The target is a carbonic anhydrase from Candidatus Ryanbacteria.

Target sequence: MNPDASLIKFNKAEFLSGKQIIALETAKDHYHADAAVVWCFDDRFSSALSVFLETKQIKRKDLVCIAGGLKTLASPDNENDRTFVLGQILASIALHHTPTVYLMVHSDCGKYGGLQTFGNDENAELRHYQLEAKRAVDFLTANLEASIKIEPVFVDFTGVWKI

Starting nanobody, numbered sequentially along the chain: QVQLQESGGGLVQAGGSLRLSCAASGSLSGAVAVDWDRQAPGKQRELVATILIRGWTTYADSVKGRFTISRDNAKNTVYLQMNSLKPEDTAVYYCNAFIVTPEEGLRDYWGQGTQVTVSS

Co-folded model of the target and the binder:
């Protein structure tokens, strides 16, 4: 009364009620990542991400796309969020041998309260982001091996800037 | 697969000290974070202290200056030194580890808890 388990076949079509919504072939090969990328989910800057990756010749990335981008590493609402993002970066390094981490913050970010929180003063906003980028880099420098390159960037409506 | 076991709890008078231990059955070298949480009767579980993979620590405001988290990777153990204990510190204390391995990716492990009771 112990049926041979080898005769019980897992069938995705029966298990998932027979509905494959999209047929798409995906390669099973594991990869080495060129970078881990911490980016904001603000869709106004999704094209900037694509252009940035191409310009930096990043073919394979591990993307952490979250509200506020680097804010979670610099000035999180709670420390568990900071730890979670650190864990994602460490997983990218351990699993995909990632050599570089890019950190993004952008103009008029809702997680920082939007530009109006800075009195609609773009210079005040950018000065704050310079401090935030430094805080995020300092945090990762303290928690990642020295061989890992950490590069913050600022994205506005005209492109991607070193910060 | 990692198992966590807390120890070191007990009954202590206010103003006293205890040291909690969280022993892991496997390596903690890949532990992104090890937390101590606590849950008092009728209250929500709260984060007490965290130690990150390279030793960065954070503490809840209610315990800063009184509690110290540390880790000994050679013994696969994380400690919580609790000084100047107050009746408000009475709770079950839990150890939690968030671990990265090449084989399993990110995994979250919890201990069973240890009771700390601080009498006035």
């Amino acid at each position: 009364m112990n049926p041979d388990a080898s005769l019980i076949k897992f069938n995705k079509a029966e298990f998932l009620s027979g509905k494959q919504i999209i047929a798409l072939e995906t390669a099973k090969d594991h990869y080495h990542a060129d970078a881990a990328v911490v980016w904001c989910f603000d869709d106004r800057f999704s094209s900037a991400l694509s252009v940035f990756l191409e310009t930096k010749q990043i073919k394979r990335k591990d993307l952490v796309c979250i509200a506020g981008g680097l804010k979670t590493l610099a000035s999180p609402d709670n420390e568990n969020d900071r730890t979670f993002v650190l864990g994602q970066i460490l997983a990218s390094i351990a699993l995909h041998h990632t050599p570089t981490v890019y950190l993004m913050v952008h103009s008029d970010c809702g997680k920082y309260g939007g530009l109006q929180t800075f009195g609609n003063d773009e210079n005040a906003e950018l000065r704050h982001y310079q401090l935030e980028a430094k805080r995020a880099v300092d945090f990762l420098t303290a928690n990642l091996e020295a061989s890992i390159k950490i590069e913050p960037v600022f994205v506005d409506f005209t492109g991607v800037w070193k910060i | 697969q990692v198992q966590l076991q807390e120890s070191g709890g007990g009954l202590v008078q206010a103003g006293g000290s205890l040291r909690l231990s969280c022993a892991a059955s496997g390596s903690l070298s890949g532990a992104v974070a090890v937390d101590w949480d606590r849950q008092a009767p009728g209250k929500q579980r709260e984060l007490v202290a965290t130690i990150l993979i390279r030793g960065w620590t954070t503490y809840a405001d209610s315990v800063k200056g009184r509690f110290t988290i540390s880790r000994d990777n050679a013994k696969n153990t994380v400690y919580l030194q609790m000084n100047s204990l107050k009746p408000e510190d009475t709770a079950v204390y839990y150890c939690n580890a968030f671990i990265v391995t090449p084989e399993e990716g990110l995994r979250d492990y919890w201990g069973q808890g240890t009771q700390v009771t601080v009498s006035s």

None of these binders has been made or tested, so every structure and binding outcome is a prediction.

## Step 1: Adding a hydroxyl

Q: The binder's F98, in CDR3, only grazes target T83 and G87. Would a variant with F to Y at position 98 be preferred over the starting design?

A: Yes, it is predicted to bind better, and it becomes the best design so far. Y98 still touches lightly, but also reaches target F84 and Q88. The hydroxyl probably lets the side chain span a little more of this helix.

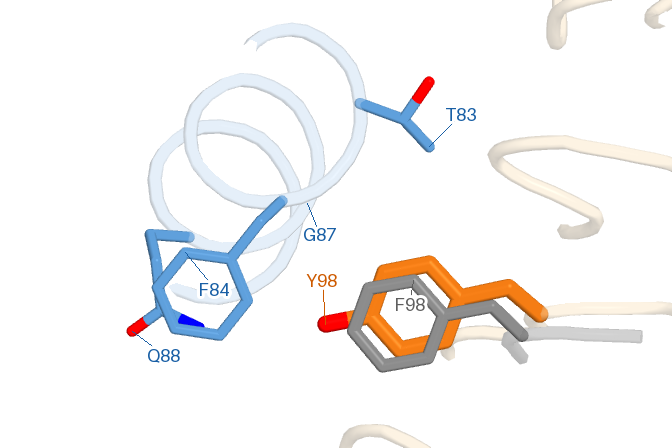
F to Y at position 98, with the old side chain gray, the new one orange, and target T83, F84, G87 and Q88 blue. The close-ups each come from a single predicted structure, whose polar contacts are dashed; the text follows the consensus of the predictions, so the two can differ.

## Step 2: Two changes of charge

Q: The binder's D35 brushes target N80, and its G105 brushes target L95. What should we expect from D to R at position 35 with G to E at position 105?

A: Binding is likely impaired, and neither substitution is kept. The variant cannot be placed reliably on the target, so no contacts tell us which is responsible.

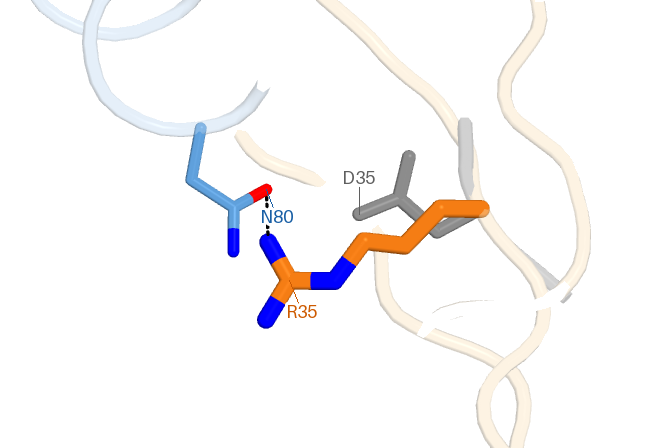
D to R at position 35, beside target N80.

## Step 3: An acid for a ring

Q: The binder's Y98 lies lightly against target T83, F84, G87 and Q88. What happens to binding with Y to D at position 98?

A: It probably deteriorates, so Y98 stays. No dependable model of the complex emerges, but a short, negatively charged side chain may be a poor match for this uncharged patch.

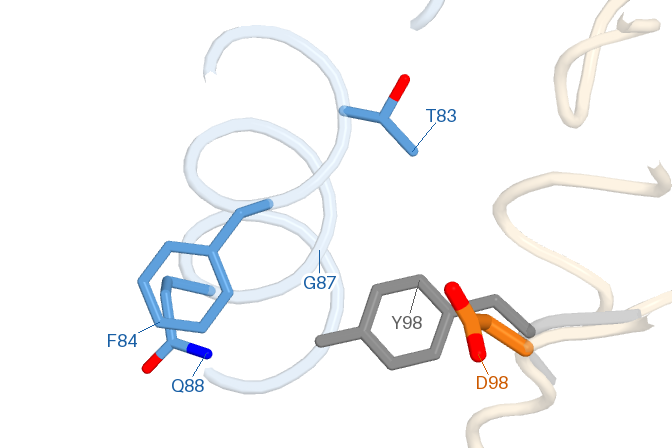
Y to D at position 98, with target T83, F84, G87 and Q88.

## Step 4: Trimming a valine

Q: In CDR1, V32 rests against target L86, G87 and L90. Which way does affinity move with V to A at position 32?

A: Sharply downward, by prediction, and V32 stays. The variant's binding geometry is uncertain. Valine plausibly fills the hollow that the target's glycine leaves between two leucines, and alanine would fall two methyl groups short.

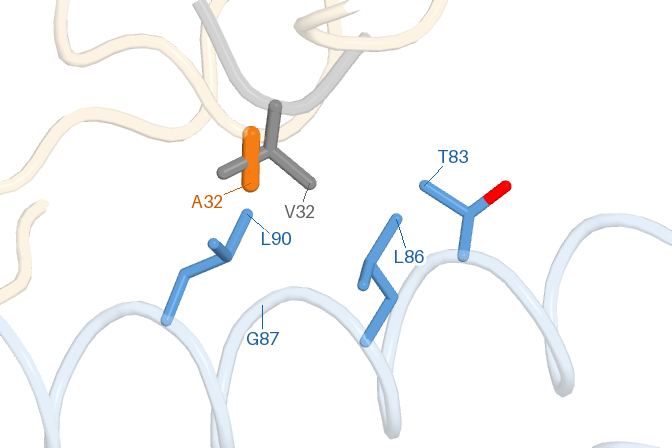
V to A at position 32, with target T83, L86, G87 and L90.

## Step 5: A shorter side chain in CDR2

Q: The binder's R54 lies along target A142, N143 and L144, where a helix gives way to a loop. Would R to T at position 54 be preferred over the best design so far?

A: No, the best design so far is predicted to bind far better, and it stands. With no trustworthy placement of the variant, we can only infer that this position needs arginine's reach, its positive charge, or both.

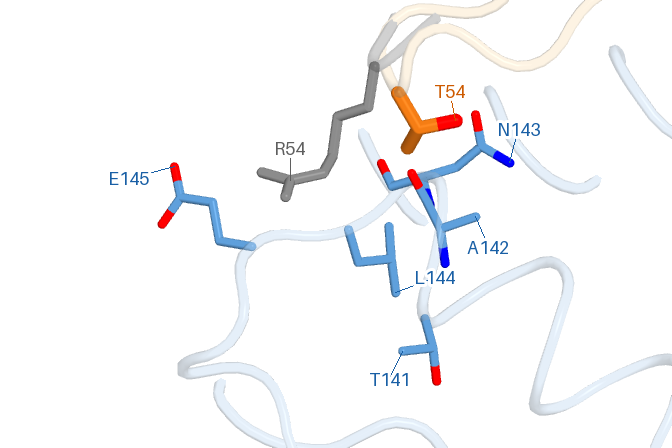
R to T at position 54, laid onto the earlier design's pose beside target residues T141 to E145.

## Step 6: An acid and an aromatic

Q: The binder's V32 contacts target L86, G87 and L90, while its R54 contacts target A142 to L144. What is the expected outcome of V to E at position 32 with R to Y at position 54?

A: Binding is likely much impaired, and both are dropped. The complex cannot be modelled with confidence. Burying a carboxylate between leucines should be costly, though losing the arginine may matter too.

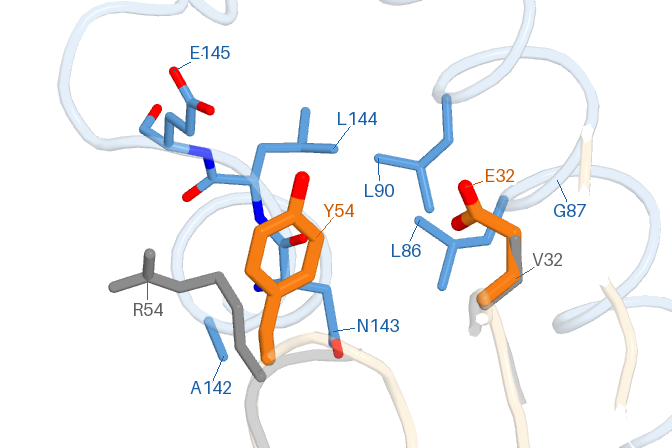
V to E at position 32 and R to Y at position 54, superimposed on the earlier pose near target L86, G87, L90 and A142 to E145.

## Step 7: Two substitutions in CDR2

Q: The binder's L52 sits against target F139 and N143, and its R54 against target A142 to L144. What happens when it carries L to Y at position 52 and R to K at position 54?

A: Binding probably improves greatly, and both are carried forward. Y52 keeps the contact with target F139, adds L86, and both packs against and hydrogen-bonds to E79 and T83. K54 lets go of target L144 but forms a salt bridge with E145. Target E79 also gains a contact from the binder's L47 and a hydrogen bond from its T58.

Tyrosine seems to suit this mixed surface, offering a ring to the hydrophobic residues and a hydroxyl to the polar ones. Still, this step cannot divide the credit between the substitutions.

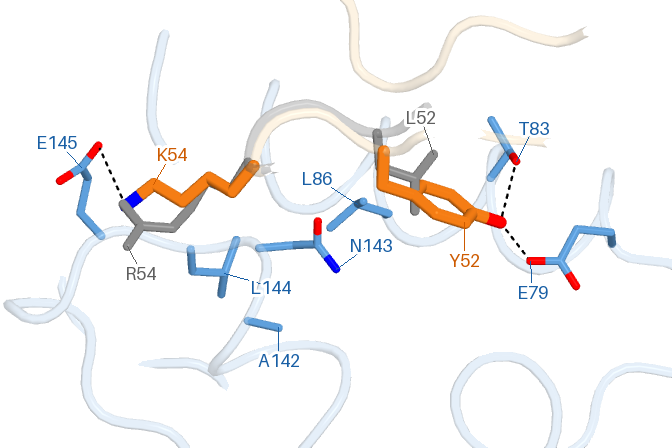
L to Y at position 52 and R to K at position 54, with target E79, T83, L86 and A142 to E145.

## Step 8: One charge out, another in

Q: The binder's K54 pairs with target E145 and touches A142 and N143, while its Y98 now rests on target T83 and F84. Where does affinity go with K to I at position 54 and Y to E at position 98?

A: Predicted affinity goes steeply downward, so neither is kept. There is no reliable structure, but isoleucine cannot form the salt bridge, and an acid at position 98 is already unfavorable in step 3.

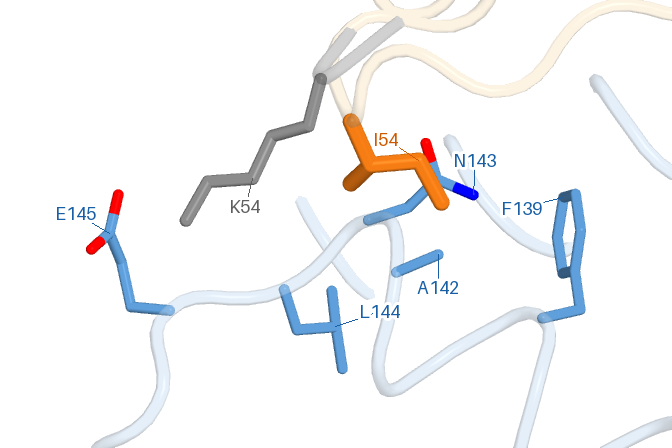
K to I at position 54, laid onto the earlier pose with target F139 and A142 to E145.

## Step 9: Lysine and glutamine

Q: The binder's Y52 hydrogen-bonds to target E79 and T83 and contacts L86 and F139; its T58 also bonds to target E79. Would Y to K at position 52 with T to Q at position 58 be preferred?

A: No, the best design so far is expected to bind far better, and it stays. The variant finds no convincing placement. A lysine near a glutamate looks attractive, but it probably cannot replace the ring's packing, and Q58 may add its own cost.

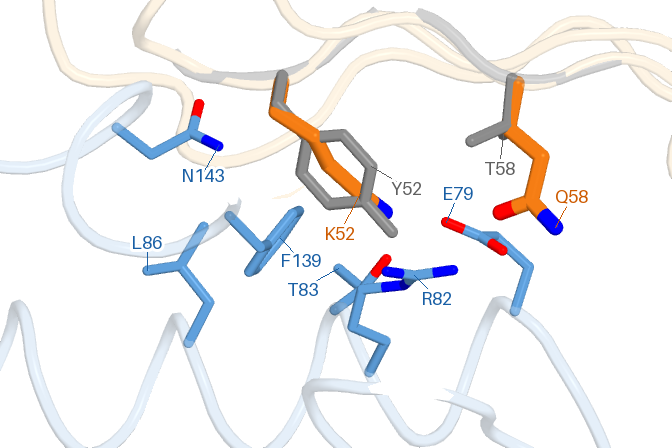
Y to K at position 52 and T to Q at position 58, overlaid on the earlier pose near target E79, T83, L86 and F139.

## Step 10: Like for like

Q: The binder's K54 pairs with target E145, and its W56 covers target F139 and A142. What should we expect from K to R at position 54 with W to Y at position 56?

A: Binding is likely impaired, so K54 and W56 remain. R54 preserves the salt bridge and adds target L144, whereas Y56 holds F139 but loses A142. The smaller ring is a plausible cause, though it is not tested alone.

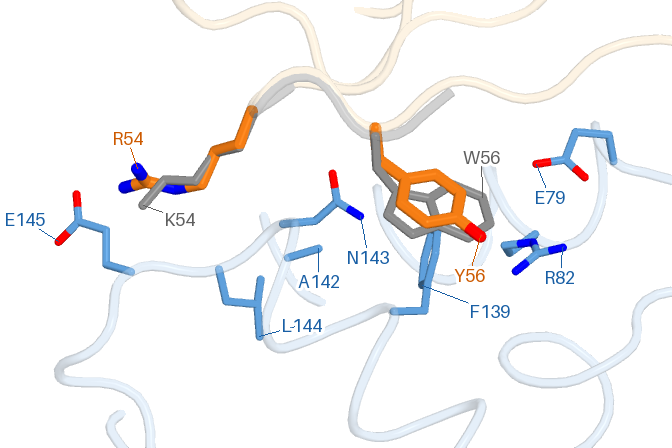
K to R at position 54 and W to Y at position 56, with target F139 and A142 to E145.

## Step 11: An amide in CDR1

Q: The binder's V32 still nestles against target L86, G87 and L90. What happens to binding with V to N at position 32?

A: It probably deteriorates severely, and valine is retained. No clear binding arrangement emerges. Asparagine is close to valine in size, so polarity is the likely problem: its amide would give up water for leucine side chains that offer no hydrogen bonds.

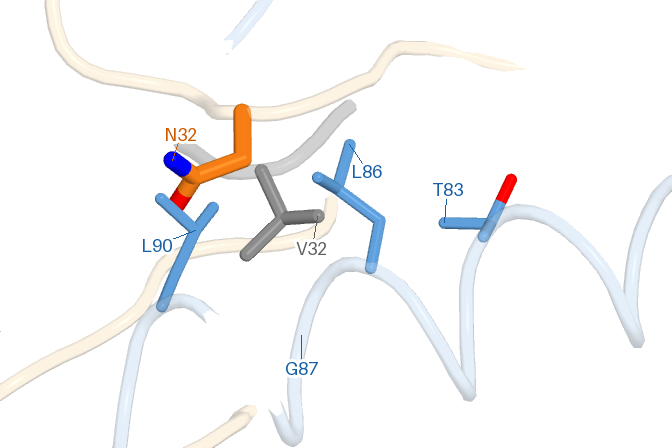
V to N at position 32, with target T83, L86, G87 and L90.

## Step 12: Replacing two tyrosines

Q: The binder's Y52 engages target E79, T83, L86 and F139, and its Y98 meets target T83 and F84. Which way does affinity move with Y to R at position 52 and Y to T at position 98?

A: Far downward in the prediction, so both tyrosines stay. The variant's position on the target is unresolved. As in step 9, a positive charge may be no substitute for the ring at position 52, but the second substitution clouds that reading.

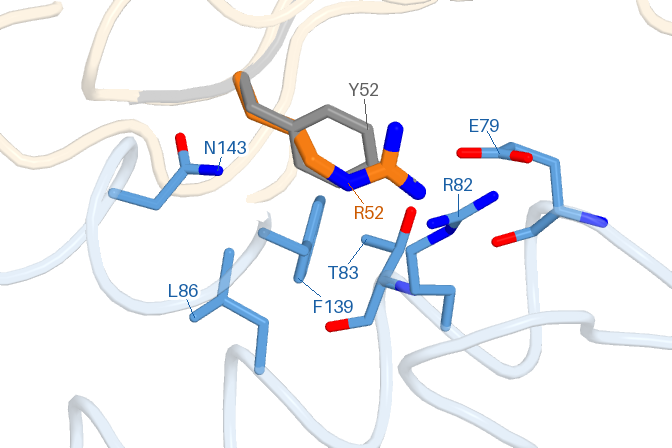
Y to R at position 52, laid onto the earlier pose near target E79, R82, T83, L86 and F139.

## Step 13: Branched side chains

Q: The binder's V32 touches target L86, G87 and L90, and its Y98 touches target T83 and F84. Would V to I at position 32 with Y to V at position 98 be preferred?

A: No, the best design so far keeps its place, with far better computed binding. I32 loses target L86, and V98 loses target F84. The binder's I53 also leaves target L90, although its W56 gains target D138 and its L106 gains target F84. Isoleucine may overfill a snug site and shift the interface, but its effect is not isolated.

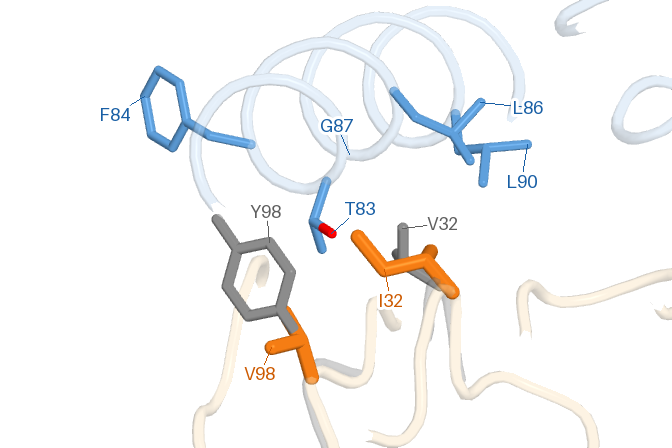
V to I at position 32 and Y to V at position 98, with target T83, F84, L86, G87 and L90.

## Step 14: Keeping the size

Q: The binder's T50 skims target E79, and its I53 leans on target L90 and N143. What is the expected outcome of T to V at position 50 with I to L at position 53?

A: Binding is likely much impaired, and both are discarded. V50 presses against target E79, while L53 loses target L90 and scarcely reaches N143. A nonpolar group beside a carboxylate may be unfavorable, and leucine's different branching may fit less well.

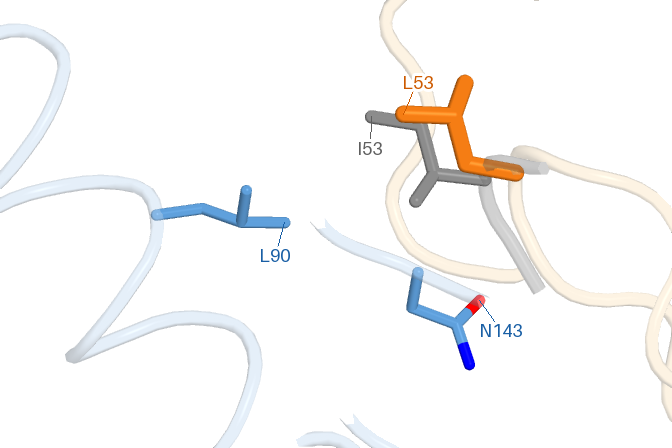
I to L at position 53, with target L90 and N143.

## Step 15: Aromatics in CDR3

Q: The binder's V100 contacts target A91, and its L106 contacts target G87. What happens with V to W at position 100 and L to F at position 106?

A: Binding probably improves, and this becomes the best design so far. W100 spans target A91, A94 and L95, and F106 covers target G87 and A91. The binder's V32 and A33 gain target T83, while its K54 loses target A142. Glycine and alanines leave this helix face open, which likely gives broad rings room to settle; either ring or both could supply the gain.

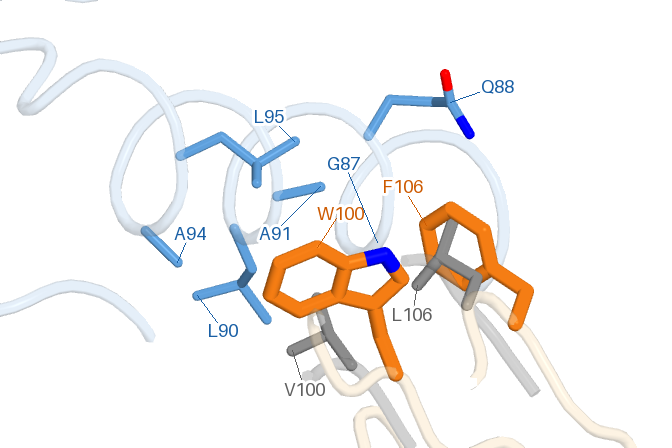
V to W at position 100 and L to F at position 106, with target G87, A91, A94 and L95.

## Step 16: Revisiting leucine

Q: The binder's T50 grazes target E79, and its Y52 bonds to target E79 and T83 while touching L86 and F139. Where does affinity go with T to S at position 50 and Y to L at position 52?

A: Modelled affinity falls a long way, and neither is kept. S50 makes no lasting contact. L52 touches target F139 and N143, but both hydrogen bonds disappear. The binder also loses its K54 salt bridge and its A33 contact. This suggests that tyrosine helps seat the wider interface, although serine may share the blame.

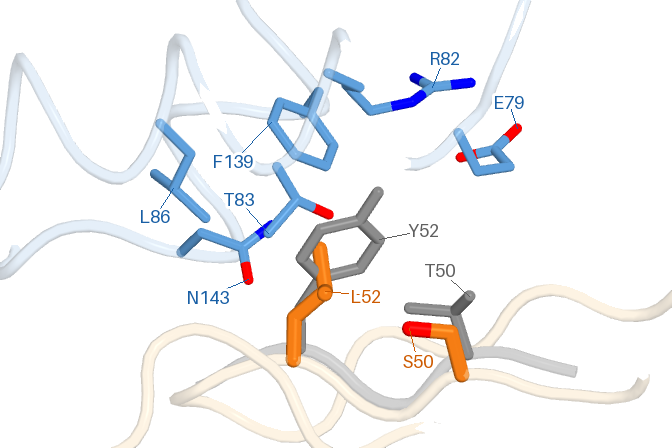
T to S at position 50 and Y to L at position 52, with target E79, T83, L86, F139 and N143.

## Step 17: Serine and histidine

Q: The binder's A33 rests on target T83, and its Y52 engages target E79, T83, L86 and F139. Would A to S at position 33 with Y to H at position 52 be preferred?

A: No, the best design so far is predicted to bind far better and is retained. The variant yields no reliable contacts to inspect. Histidine may be too short to reproduce tyrosine's hydrogen bonds, and serine's part is unknown.

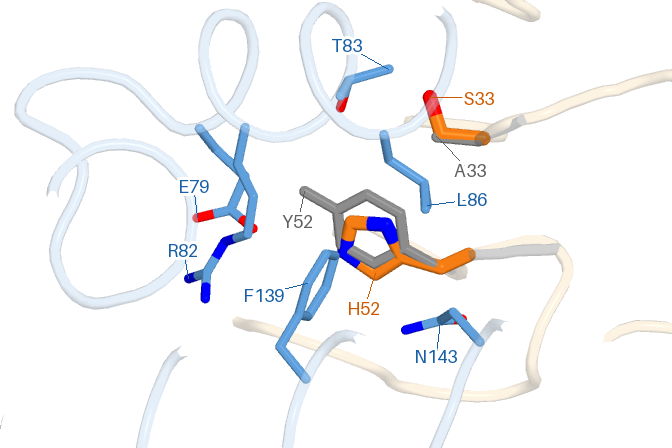
A to S at position 33 and Y to H at position 52, overlaid on the earlier pose near target E79, T83, L86 and F139.

## Step 18: A charge reversal and an amide

Q: The binder's D35 just reaches target N80, and its Y98 now rests on target T83. What should we expect from D to K at position 35 with Y to N at position 98?

A: Binding is likely comparable, so the best design so far is unchanged. K35 hydrogen-bonds to target N80, N98 keeps target T83, and the binder's F106 gains target Q88. The new bond may offset the lost ring, or neither substitution may matter much here.

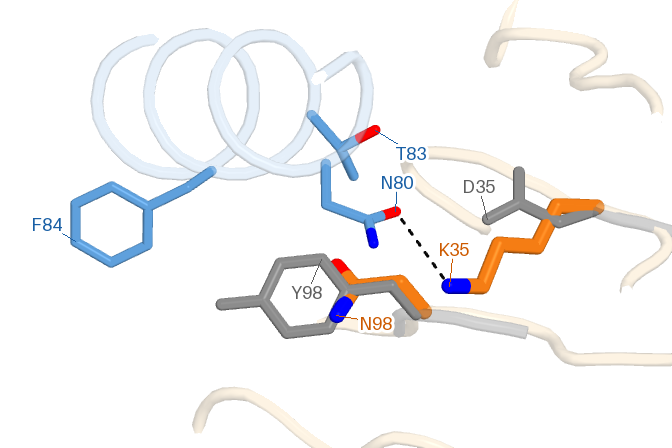
D to K at position 35 and Y to N at position 98, with target N80, T83 and F84.

## What the target wants

The overall best design comes from step 15. It differs from the start by Y52, K54, Y98, W100 and F106, and is predicted to bind far better, with a confidently modelled interface.

Final sequence: QVQLQESGGGLVQAGGSLRLSCAASGSLSGAVAVDWDRQAPGKQRELVATIYIKGWTTYADSVKGRFTISRDNAKNTVYLQMNSLKPEDTAVYYCNAYIWTPEEGFRDYWGQGTQVTVSS

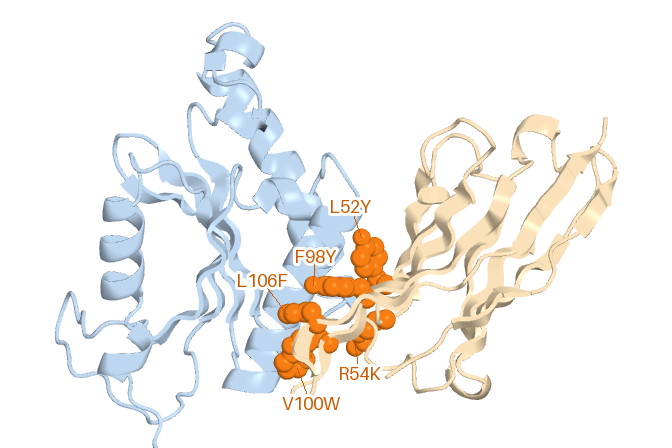
The final complex, with the target pale blue, the binder pale orange and the side chains that differ from the start as orange spheres.

The predictions favor a binder that lays hydrophobic side chains along the target helix from T83 to L95. Valine is preferred at binder position 32, against target L86, G87 and L90, and either alanine or asparagine there is enough to cause a large predicted loss. Farther along, the binder's W100 and F106 are favored as a pair over the helix's small residues.

In CDR2, the predictions favor tyrosine at position 52, which combines packing on target L86 and F139 with hydrogen bonds to E79 and T83, and a long, positive side chain at position 54 near target E145. The binder's I53 and W56 add packing on target L90 and F139, respectively, and look worth keeping, though the evidence comes from paired substitutions. At position 98, tyrosine is favored over phenylalanine, while asparagine is tolerated alongside the binder's K35.

The predictions argue against a smaller or polar residue at position 32, an uncharged one at 54, an acid at 98, and giving up the tyrosine at 52. Even conservative swaps within the packed surface deserve caution, since shape appears to matter here as well as hydrophobicity.